Designing a nanobody against archaeal elongation factor 1-beta

Target, elongation factor 1-beta from Archaea: MGEVGMQYRVLPEGLDVDLDKLKHEIAKALPKEAALRASETRPVAYGLNALHVLIVIDDKKGGAEQIEDAISKVPGVQSVEIVEMGLL

Starting nanobody, numbered sequentially along the chain: EVQLLESGGGEVQPGGSLRLSCAASGFPVVLARMSWYRQAPGKQREWVSEIALFGRTNYAESVKGRFTISRDNAKNTLYLQMSSLRAEDTAVYYCAKGPLFGPPGEVDHWGQGTLVTVKP

Predicted structure:
């Protein structure tokens, strides 16, 4: 039985959002069955960076909807978008 | 500390096969964009193949159908299975690591290379 991975692109509200802090707040906001496995900062435009995160979960059907919603409610998040999902 | 150690190169007749290995340490290969590049004498290093997050693979047109990239996550090893080899495949082959979410072609670590010689 493999883990399900989900890549999310998280856009911050502005240039003043500390992406390291945002990463940690996202990890804390996840449901207990999910974990942040990896993250990278990637440029978008005009000095703005997005935070890309790989979230893994044991129960694919039970967790995906909760994860996006949880991330979207973290202060400093403008938007969250699933980019890709798959088995690890 | 990231290390990439290639092996499996050698001499082979045209039409032959070789399997290259790249033992990785310092990171899990499943959490990186892993690639093979090659460099023939006097030419620029060129991209050959990649395997990305969730196992998606891509190949240069010149090797499509003849080469297969794969990985063994338990052994933390990247492979390139080469078949139907031609003289123009002669090159030093390099294992390359890129950022997990970065675009193709972004390399942050290189292996030492392993020489493949396809006799004329």
């Amino acid at each position: 039985m493999g883990e399900v991975g989900m890549q999310y692109r998280v856009l911050p509200e502005g240039l003043d959002v500390d992406l390291d802090k945002l990463k940690h707040e996202i990890a804390k906001a996840l449901p207990k069955e999910a974990a942040l496995r990896a993250s990278e900062t990637r440029p978008v435009a005009y000095g703005l960076n997005a935070l890309h995160v790989l979230i893994v979960i044991d129960d694919k059907k039970g967790g995906a909807e909760q994860i996006e919603d949880a991330i979207s409610k973290v202060p400093g998040v403008q938007s969250v978008e699933i980019v890709e999902m798959g088995l690890l | 500390e990231v290390q990439l150690l290639e092996s499996g190169g050698g001499e082979v007749q045209p039409g032959g096969s070789l399997r290259l290995s790249c033992a990785a340490s310092g990171f899990p290969v499943v959490l990186a964009r892993m690639s093979w590049y090659r460099q023939a004498p006097g030419k620029q290093r060129e991209w050959v193949s990649e395997i990305a997050l969730f196992g998606r693979t891509n190949y240069a047109e010149s090797v499509k159908g003849r080469f297969t990239i794969s990985r063994d996550n338990a052994k933390n090893t990247l492979y390139l299975q080469m078949s139907s080899l031609r003289a123009e495949d002669t090159a030093v082959y390099y294992c390359a690591k890129g950022p997990l979410f970065g675009p193709p072609g972004e390399v942050d670590h290189w292996g030492q290379g392993t020489l493949v010689t396809v006799k004329p």

All structures and binding outcomes here are computed predictions, not laboratory measurements.

Trial 1. Q: The binder's Phe54 rests on target Gly5, Leu54, Glu84, Met85, Gly86 and Leu88. Its Phe101 lies against target Gln7, Ser39, Glu40, His52, Val53 and Leu54, and its Gly102 grazes target Glu40 and Arg42. Is Phe54Gly+Phe101Ile+Gly102Arg tolerated without loss of affinity? A: No, much of the predicted affinity is lost, and the starting design remains the baseline. No reliable binding arrangement emerges, plausibly because both aromatic rings are gone.

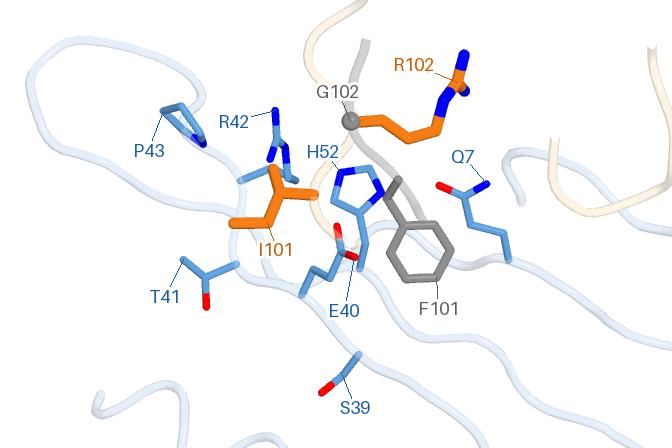
Phe101Ile+Gly102Arg overlaid on the earlier pose near target Gln7, Glu40, Arg42 and His52, with old side chains gray, new ones orange and target residues blue. Each close-up shows one of several predicted models, with close polar atoms joined by dashes; some don't hold up in repeat predictions, and the text doesn't count them.

Trial 2. Q: Besides Phe54's packing, the binder has a salt bridge from Arg56 to target Glu84 and a backbone hydrogen bond from Leu100 to target Glu40. If Phe54Tyr+Arg56Tyr+Leu100Ser were the only difference from the baseline, would binding remain the same? A: No, it is predicted to fall sharply. The new contacts are uncertain, but tyrosine cannot keep the salt bridge, and a hydroxyl at binder position 54 may be costly to bury.

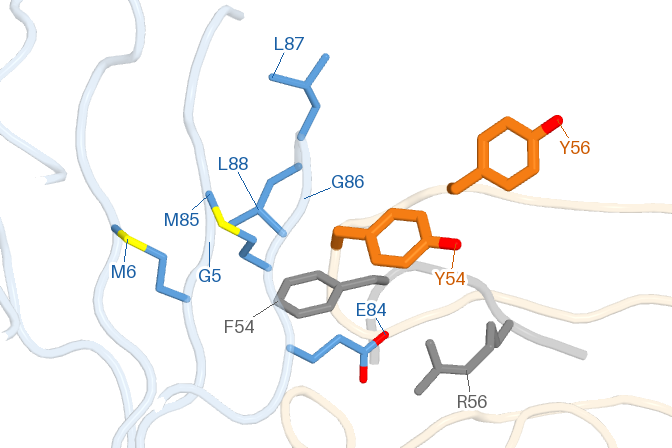
Phe54Tyr+Arg56Tyr with target Gly5, Glu84, Met85 and Leu88.

Trial 3. Q: Is binding gained or reduced with Arg56Tyr+Phe101Leu, which replaces the partner of target Glu84 and the ring beside target His52? A: Greatly reduced, in the prediction, with no dependable pose. Leucine is hydrophobic but lacks a flat face, so poorer packing may compound the lost charge pair.

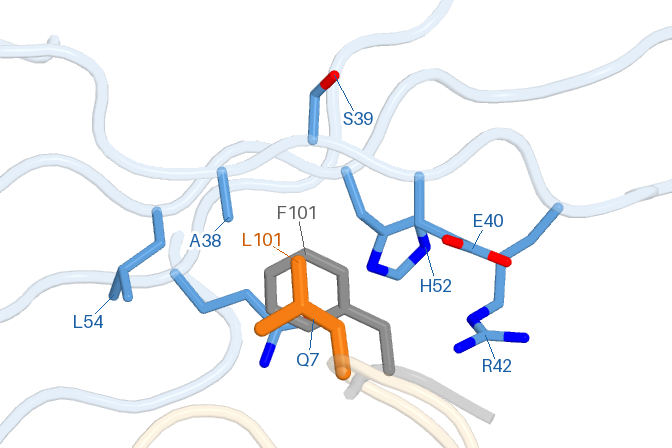
Phe101Leu among target Gln7, Glu40, His52 and Leu54.

Trial 4. Q: The binder's Val30 makes no lasting contact, while Phe54 and Phe101 pack broadly on the target's strands. Does it bind better with Val30Tyr+Phe54Tyr+Phe101Lys? A: No, modelled binding is far worse, and the binder cannot be placed with confidence. Putting lysine's charge where a ring was packed is one likely cost.

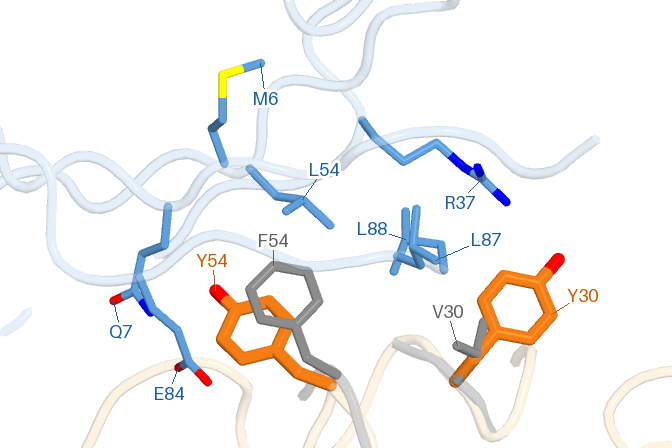
Val30Tyr+Phe54Tyr overlaid on the earlier pose, near target Arg37, Leu54, Glu84 and Leu88.

Trial 5. Q: Arg56Asn+Phe101Thr+Gly102His alters the bridge to target Glu84, the ring on target His52 and the glycine near target Arg42. Would this variant bind more weakly than the baseline, or more strongly? A: Much more weakly, the prediction suggests. Its pose is unresolved; asparagine lacks the charge, and threonine is probably too small to replace the ring.

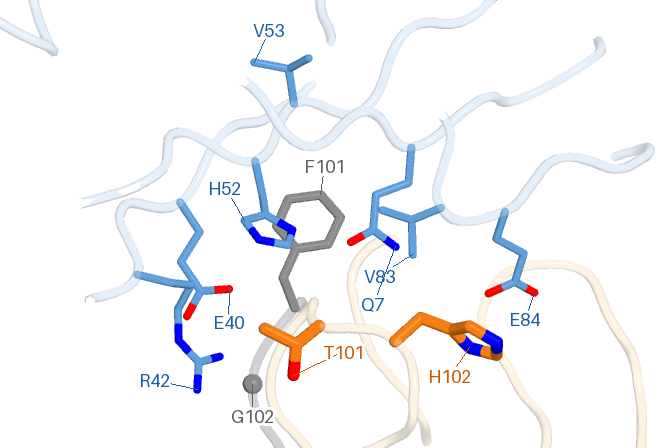
Phe101Thr+Gly102His with target Gln7, Glu40, Arg42 and His52.

Trial 6. Q: The binder's Val30 has no steady partner, whereas Phe101 both packs and makes a backbone hydrogen bond to target Glu40. After Val30Ile+Phe101Tyr, how well does it bind? A: About as well as before, by prediction, so the baseline stays. Ile30 brushes target Leu88, while Tyr101 packs against target His52 and Val83 and makes a backbone hydrogen bond to target Arg42. The binder's Leu31 gains packing on target Leu54 and Leu88, and its Leu100 a backbone hydrogen bond to target Gln7, but the salt bridge to target Glu84 disappears. Gains and losses may cancel.

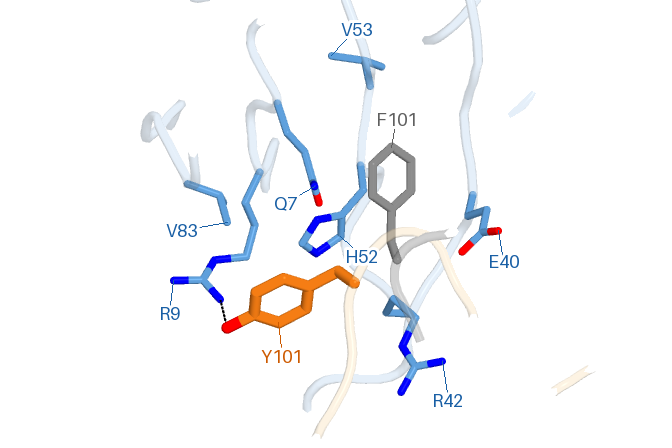
Phe101Tyr with target Glu40, Arg42, His52 and Val83.

Trial 7. Q: The binder's Phe54 covers the patch around target Gly86, and its Glu106 forms a salt bridge with target Arg42. Is Phe54Val+Glu106Asp tolerated without loss of affinity? A: No, computed affinity drops steeply. There is no trustworthy pose, but both replacements are shorter and may fail to reach their partners.

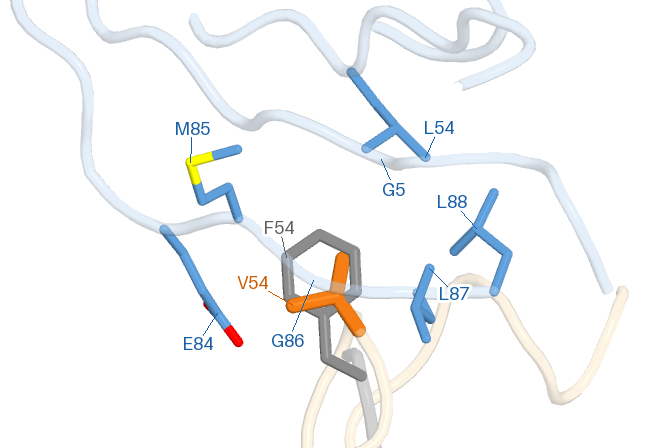
Phe54Val with target Gly5, Leu54, Gly86 and Leu88.

Trial 8. Q: The binder's Leu53 and Phe54 both lean on target Leu54. With Leu53Arg+Phe54Lys as the only difference, would binding remain the same? A: No, a large decrease is predicted, without a settled pose. This largely nonpolar patch probably cannot repay the cost of stripping water from charged side chains.

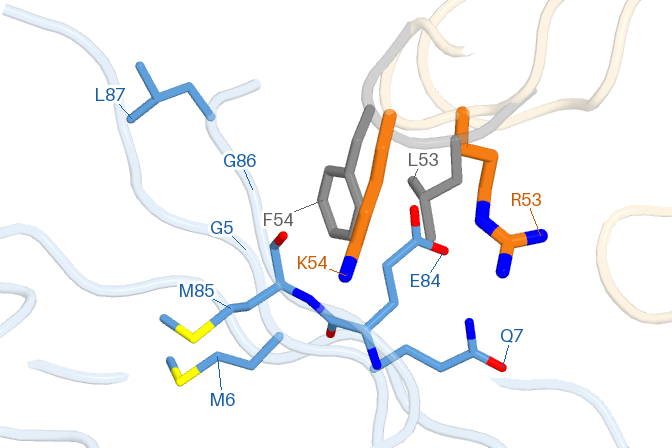
Leu53Arg+Phe54Lys overlaid on the earlier pose, near target Gly5, Gln7, Glu84 and Met85.

Trial 9. Q: The binder's Leu100 has its backbone hydrogen bond to target Glu40, and its Pro103 skims target Arg42. Is binding gained or reduced with Leu100Ile+Pro103Arg? A: Gained, in the prediction, and this becomes the baseline. Ile100 now packs against target Glu40, Arg103 only grazes target Arg42, and the binder's Phe101 loses its backbone hydrogen bond. The loop may sit more comfortably, though the contacts do not clearly explain the gain.

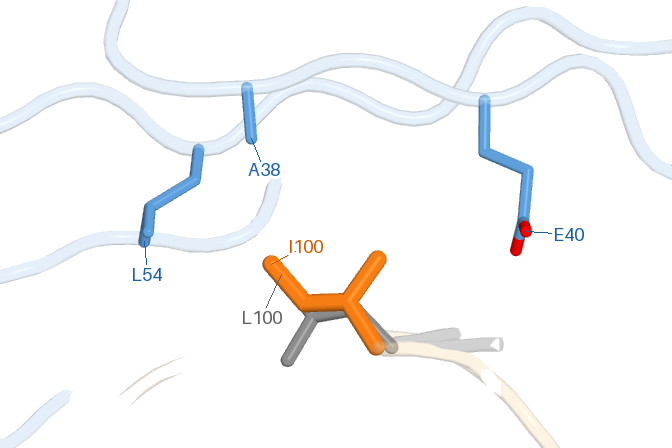
Leu100Ile with target Ala38, Glu40 and Leu54.

Trial 10. Q: The binder's Leu31 lies on target Arg37, Leu53 on target Leu54, and Phe101 on the patch around target His52. Does it bind better with Leu31Asp+Leu53Met+Phe101Tyr? A: No, it is predicted to bind far worse, and its placement is uncertain. Aspartate might seem a natural partner for arginine, but nonpolar packing may matter more here. The other changes could also contribute.

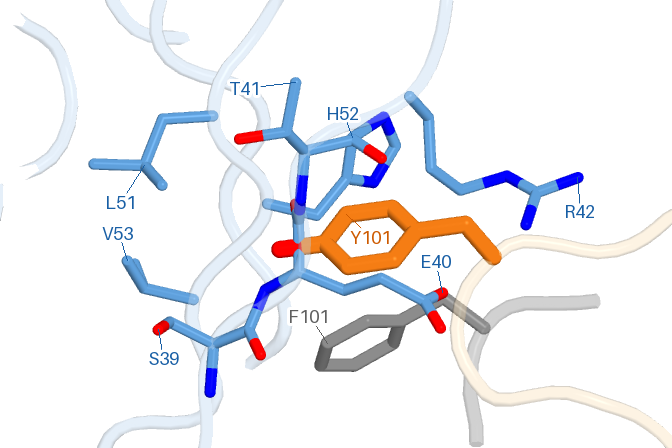
Phe101Tyr overlaid on the earlier pose, near target Ser39, Glu40, Arg42 and His52.

Trial 11. Q: Phe54Trp+Glu106Lys replaces the ring over target Gly86 and the acid paired with target Arg42. Would this variant bind more weakly or more strongly? A: Far more weakly, as modelled, with no convincing pose. Lysine probably turns attraction into repulsion, and tryptophan may be too bulky.

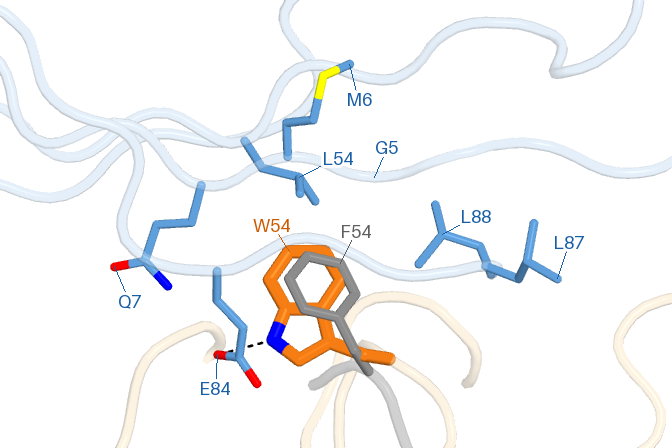
Phe54Trp with target Gly5, Leu54, Glu84 and Leu88.

Trial 12. Q: Neither Val29 nor Pro104 of the binder touches the target consistently. After Val29Ile+Pro104Arg, how well does it bind? A: Better than before, by prediction, and both changes join the baseline. Neither new residue makes steady contact, so the interface offers no explanation; loop shape or overall charge may be involved.

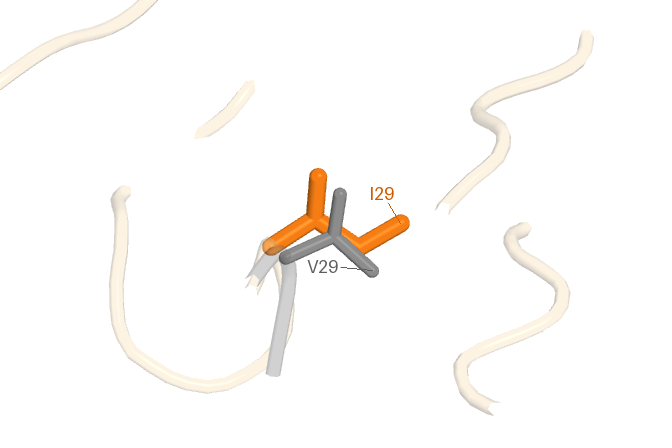
Val29Ile, with no target residue near enough to draw.

Trial 13. Q: The binder's Pro28 and Gly55 have no stable contacts, and its Val30 just reaches target Leu88. Is Pro28Ser+Val30Ile+Gly55Ser tolerated without loss of affinity? A: Yes, predicted affinity even improves, and all three enter the baseline. Ile30 lightly touches target Arg37, while neither serine finds a steady partner. Such slight contact explains little, so the effect may be indirect.

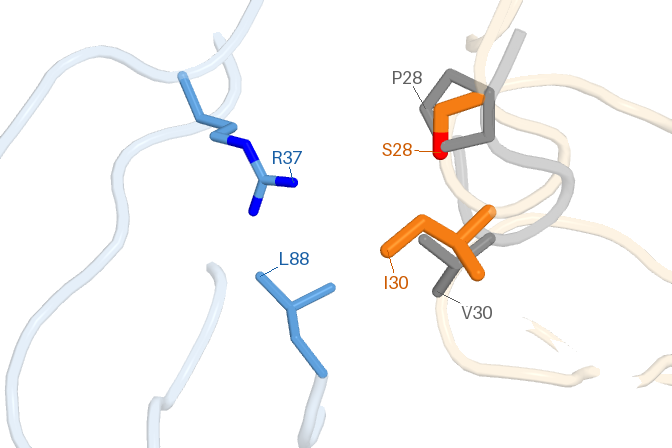
Pro28Ser+Val30Ile with target Arg37 and Leu88.

Trial 14. Q: The binder's Arg56 now packs and pairs with target Glu84 and hydrogen-bonds to the backbone of target Met85. Its Phe54 still covers target Gly86, and its Glu106 pairs with target Arg42. If only Phe54Trp+Arg56Ser+Glu106Trp differed, would binding remain the same? A: No, it is expected to decrease greatly. No clear pose emerges, plausibly because both salt bridges go while bulk is added.

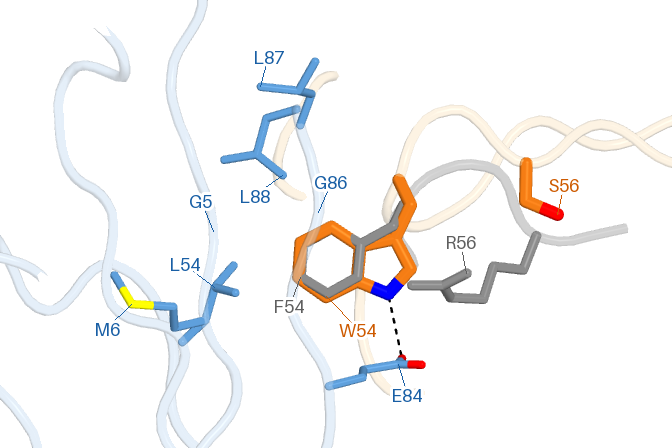
Phe54Trp+Arg56Ser with target Gly5, Leu54, Glu84 and Gly86.

Trial 15. Q: The binder's Ile100 now only brushes target Ala38, Glu40 and Leu54, while Phe101 stays seated by target His52. Is binding gained or reduced with Ile100Phe+Phe101Tyr? A: Sharply reduced, as computed, with the contacts unresolved. Tyr101 is tolerated in trial 6, which suggests crowding by Phe100, although the baseline has since changed.

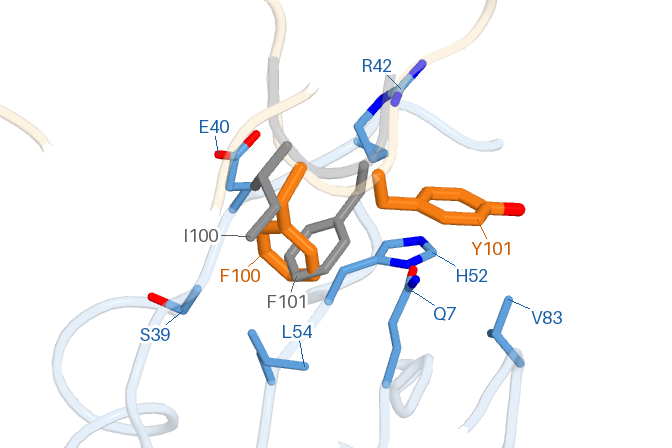
Ile100Phe+Phe101Tyr with target Gln7, Glu40, His52 and Leu54.

Trial 16. Q: The binder's Leu53 meets target Leu54, and its Gly102 skims target Glu40 and Arg42. Does it bind better with Leu53Tyr+Gly102His? A: No, predicted binding is much worse, and no pose is reliable. Either larger side chain could crowd the interface, or the loop may need glycine's flexibility.

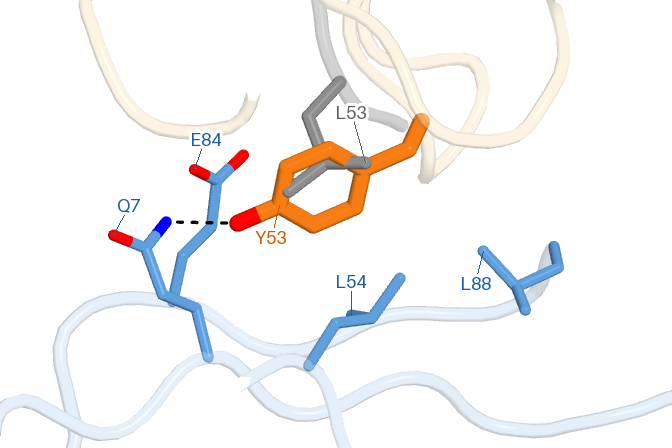
Leu53Tyr with target Gln7, Leu54, Glu84 and Leu88.

Trial 17. Q: Phe54Trp+Phe101Lys replaces the two rings that share target Leu54. Would this variant bind more weakly than the baseline, or more strongly? A: Much more weakly, according to the prediction. Its placement is doubtful; an oversized ring at one site and a charge at the other could each spoil the packing.

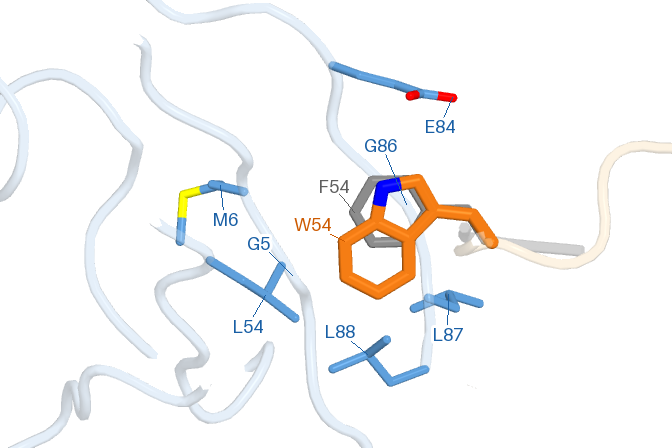
Phe54Trp overlaid on the earlier pose, near target Gly5, Leu54, Glu84 and Leu88.

Trial 18. Q: The binder's Arg56 holds target Glu84 and Met85, and its Pro99 grazes target Glu40 and Arg42. After Arg56Glu+Pro99Leu, how well does it bind? A: Far less well, as modelled. The binder adopts a different pose, with Glu56 lacking steady contact and Leu99 against target Glu84. Repulsion between the glutamates, or loss of proline's rigidity, may drive the shift.

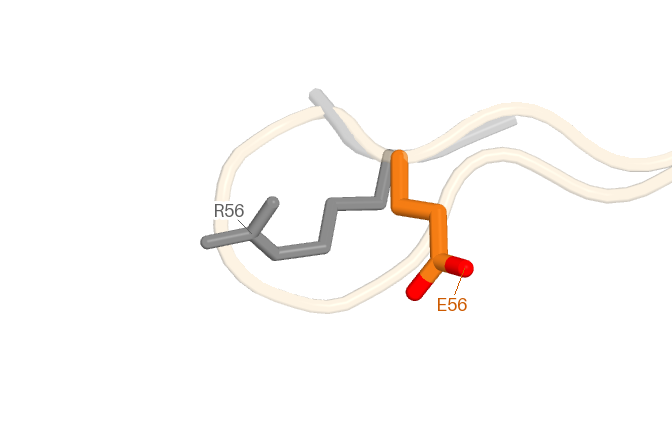
Arg56Glu with the old binder overlaid on the new pose and no target residue near enough to draw.

Trial 19. Q: The binder's Leu31 rests on target Arg37, and its Ser55 has no regular partner. Is Leu31Ile+Ser55Gly tolerated without loss of affinity? A: No, the predicted loss is large. Ile31 leaves target Arg37 and merely brushes target Leu54, although Ile100 gains packing on target Glu40. Leucine's shape may matter, or restoring glycine may loosen the loop carrying the binder's Phe54.

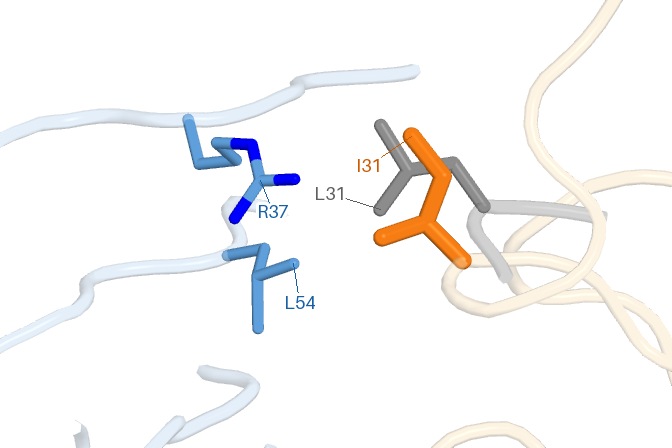
Leu31Ile with target Arg37 and Leu54.

The best design is the baseline from trial 13, which carries Pro28Ser+Val29Ile+Val30Ile+Gly55Ser+Leu100Ile+Pro103Arg+Pro104Arg and is predicted to bind far better than the start.

Its sequence: EVQLLESGGGEVQPGGSLRLSCAASGFSIILARMSWYRQAPGKQREWVSEIALFSRTNYAESVKGRFTISRDNAKNTLYLQMSSLRAEDTAVYYCAKGPIFGRRGEVDHWGQGTLVTVKP

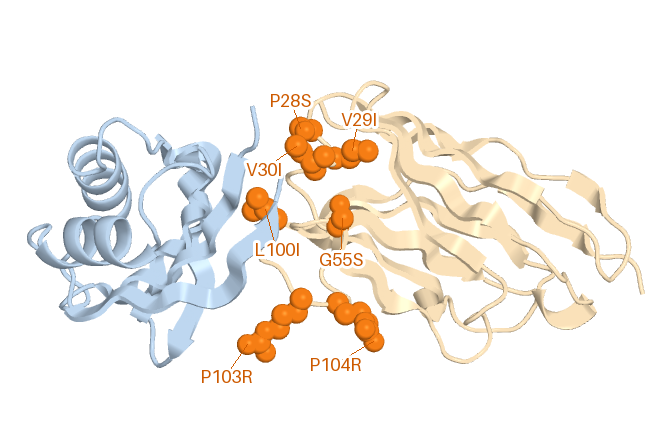
The whole final complex, with the target pale blue, the binder pale orange and side chains that differ from the start as orange spheres.

The predictions favor a binder that lays two phenylalanines on the target's strands: Phe54 over target Gly5, Leu54, Glu84 to Gly86 and Leu88, and Phe101 over target Gln7, Ser39, Glu40 and His52 to Leu54. Leucines at binder positions 31 and 53 add packing on target Arg37 and Leu54. Complementary charges complete the interface, with binder Arg56 facing target Glu84 and binder Glu106 facing target Arg42.

The predicted gains come from loop positions with light contact or none. Every trial combines changes, so no single one earns the credit, and the binder's Arg103 even ends up close to the like charge of target Arg42. The predictions favor varying this periphery while avoiding small or charged replacements for either ring, extra bulk at binder positions 53, 54, 100 and 102, and loss or reversal of the paired charges. Tyrosine at binder position 101 is tolerated in only one setting, so phenylalanine remains the safer choice.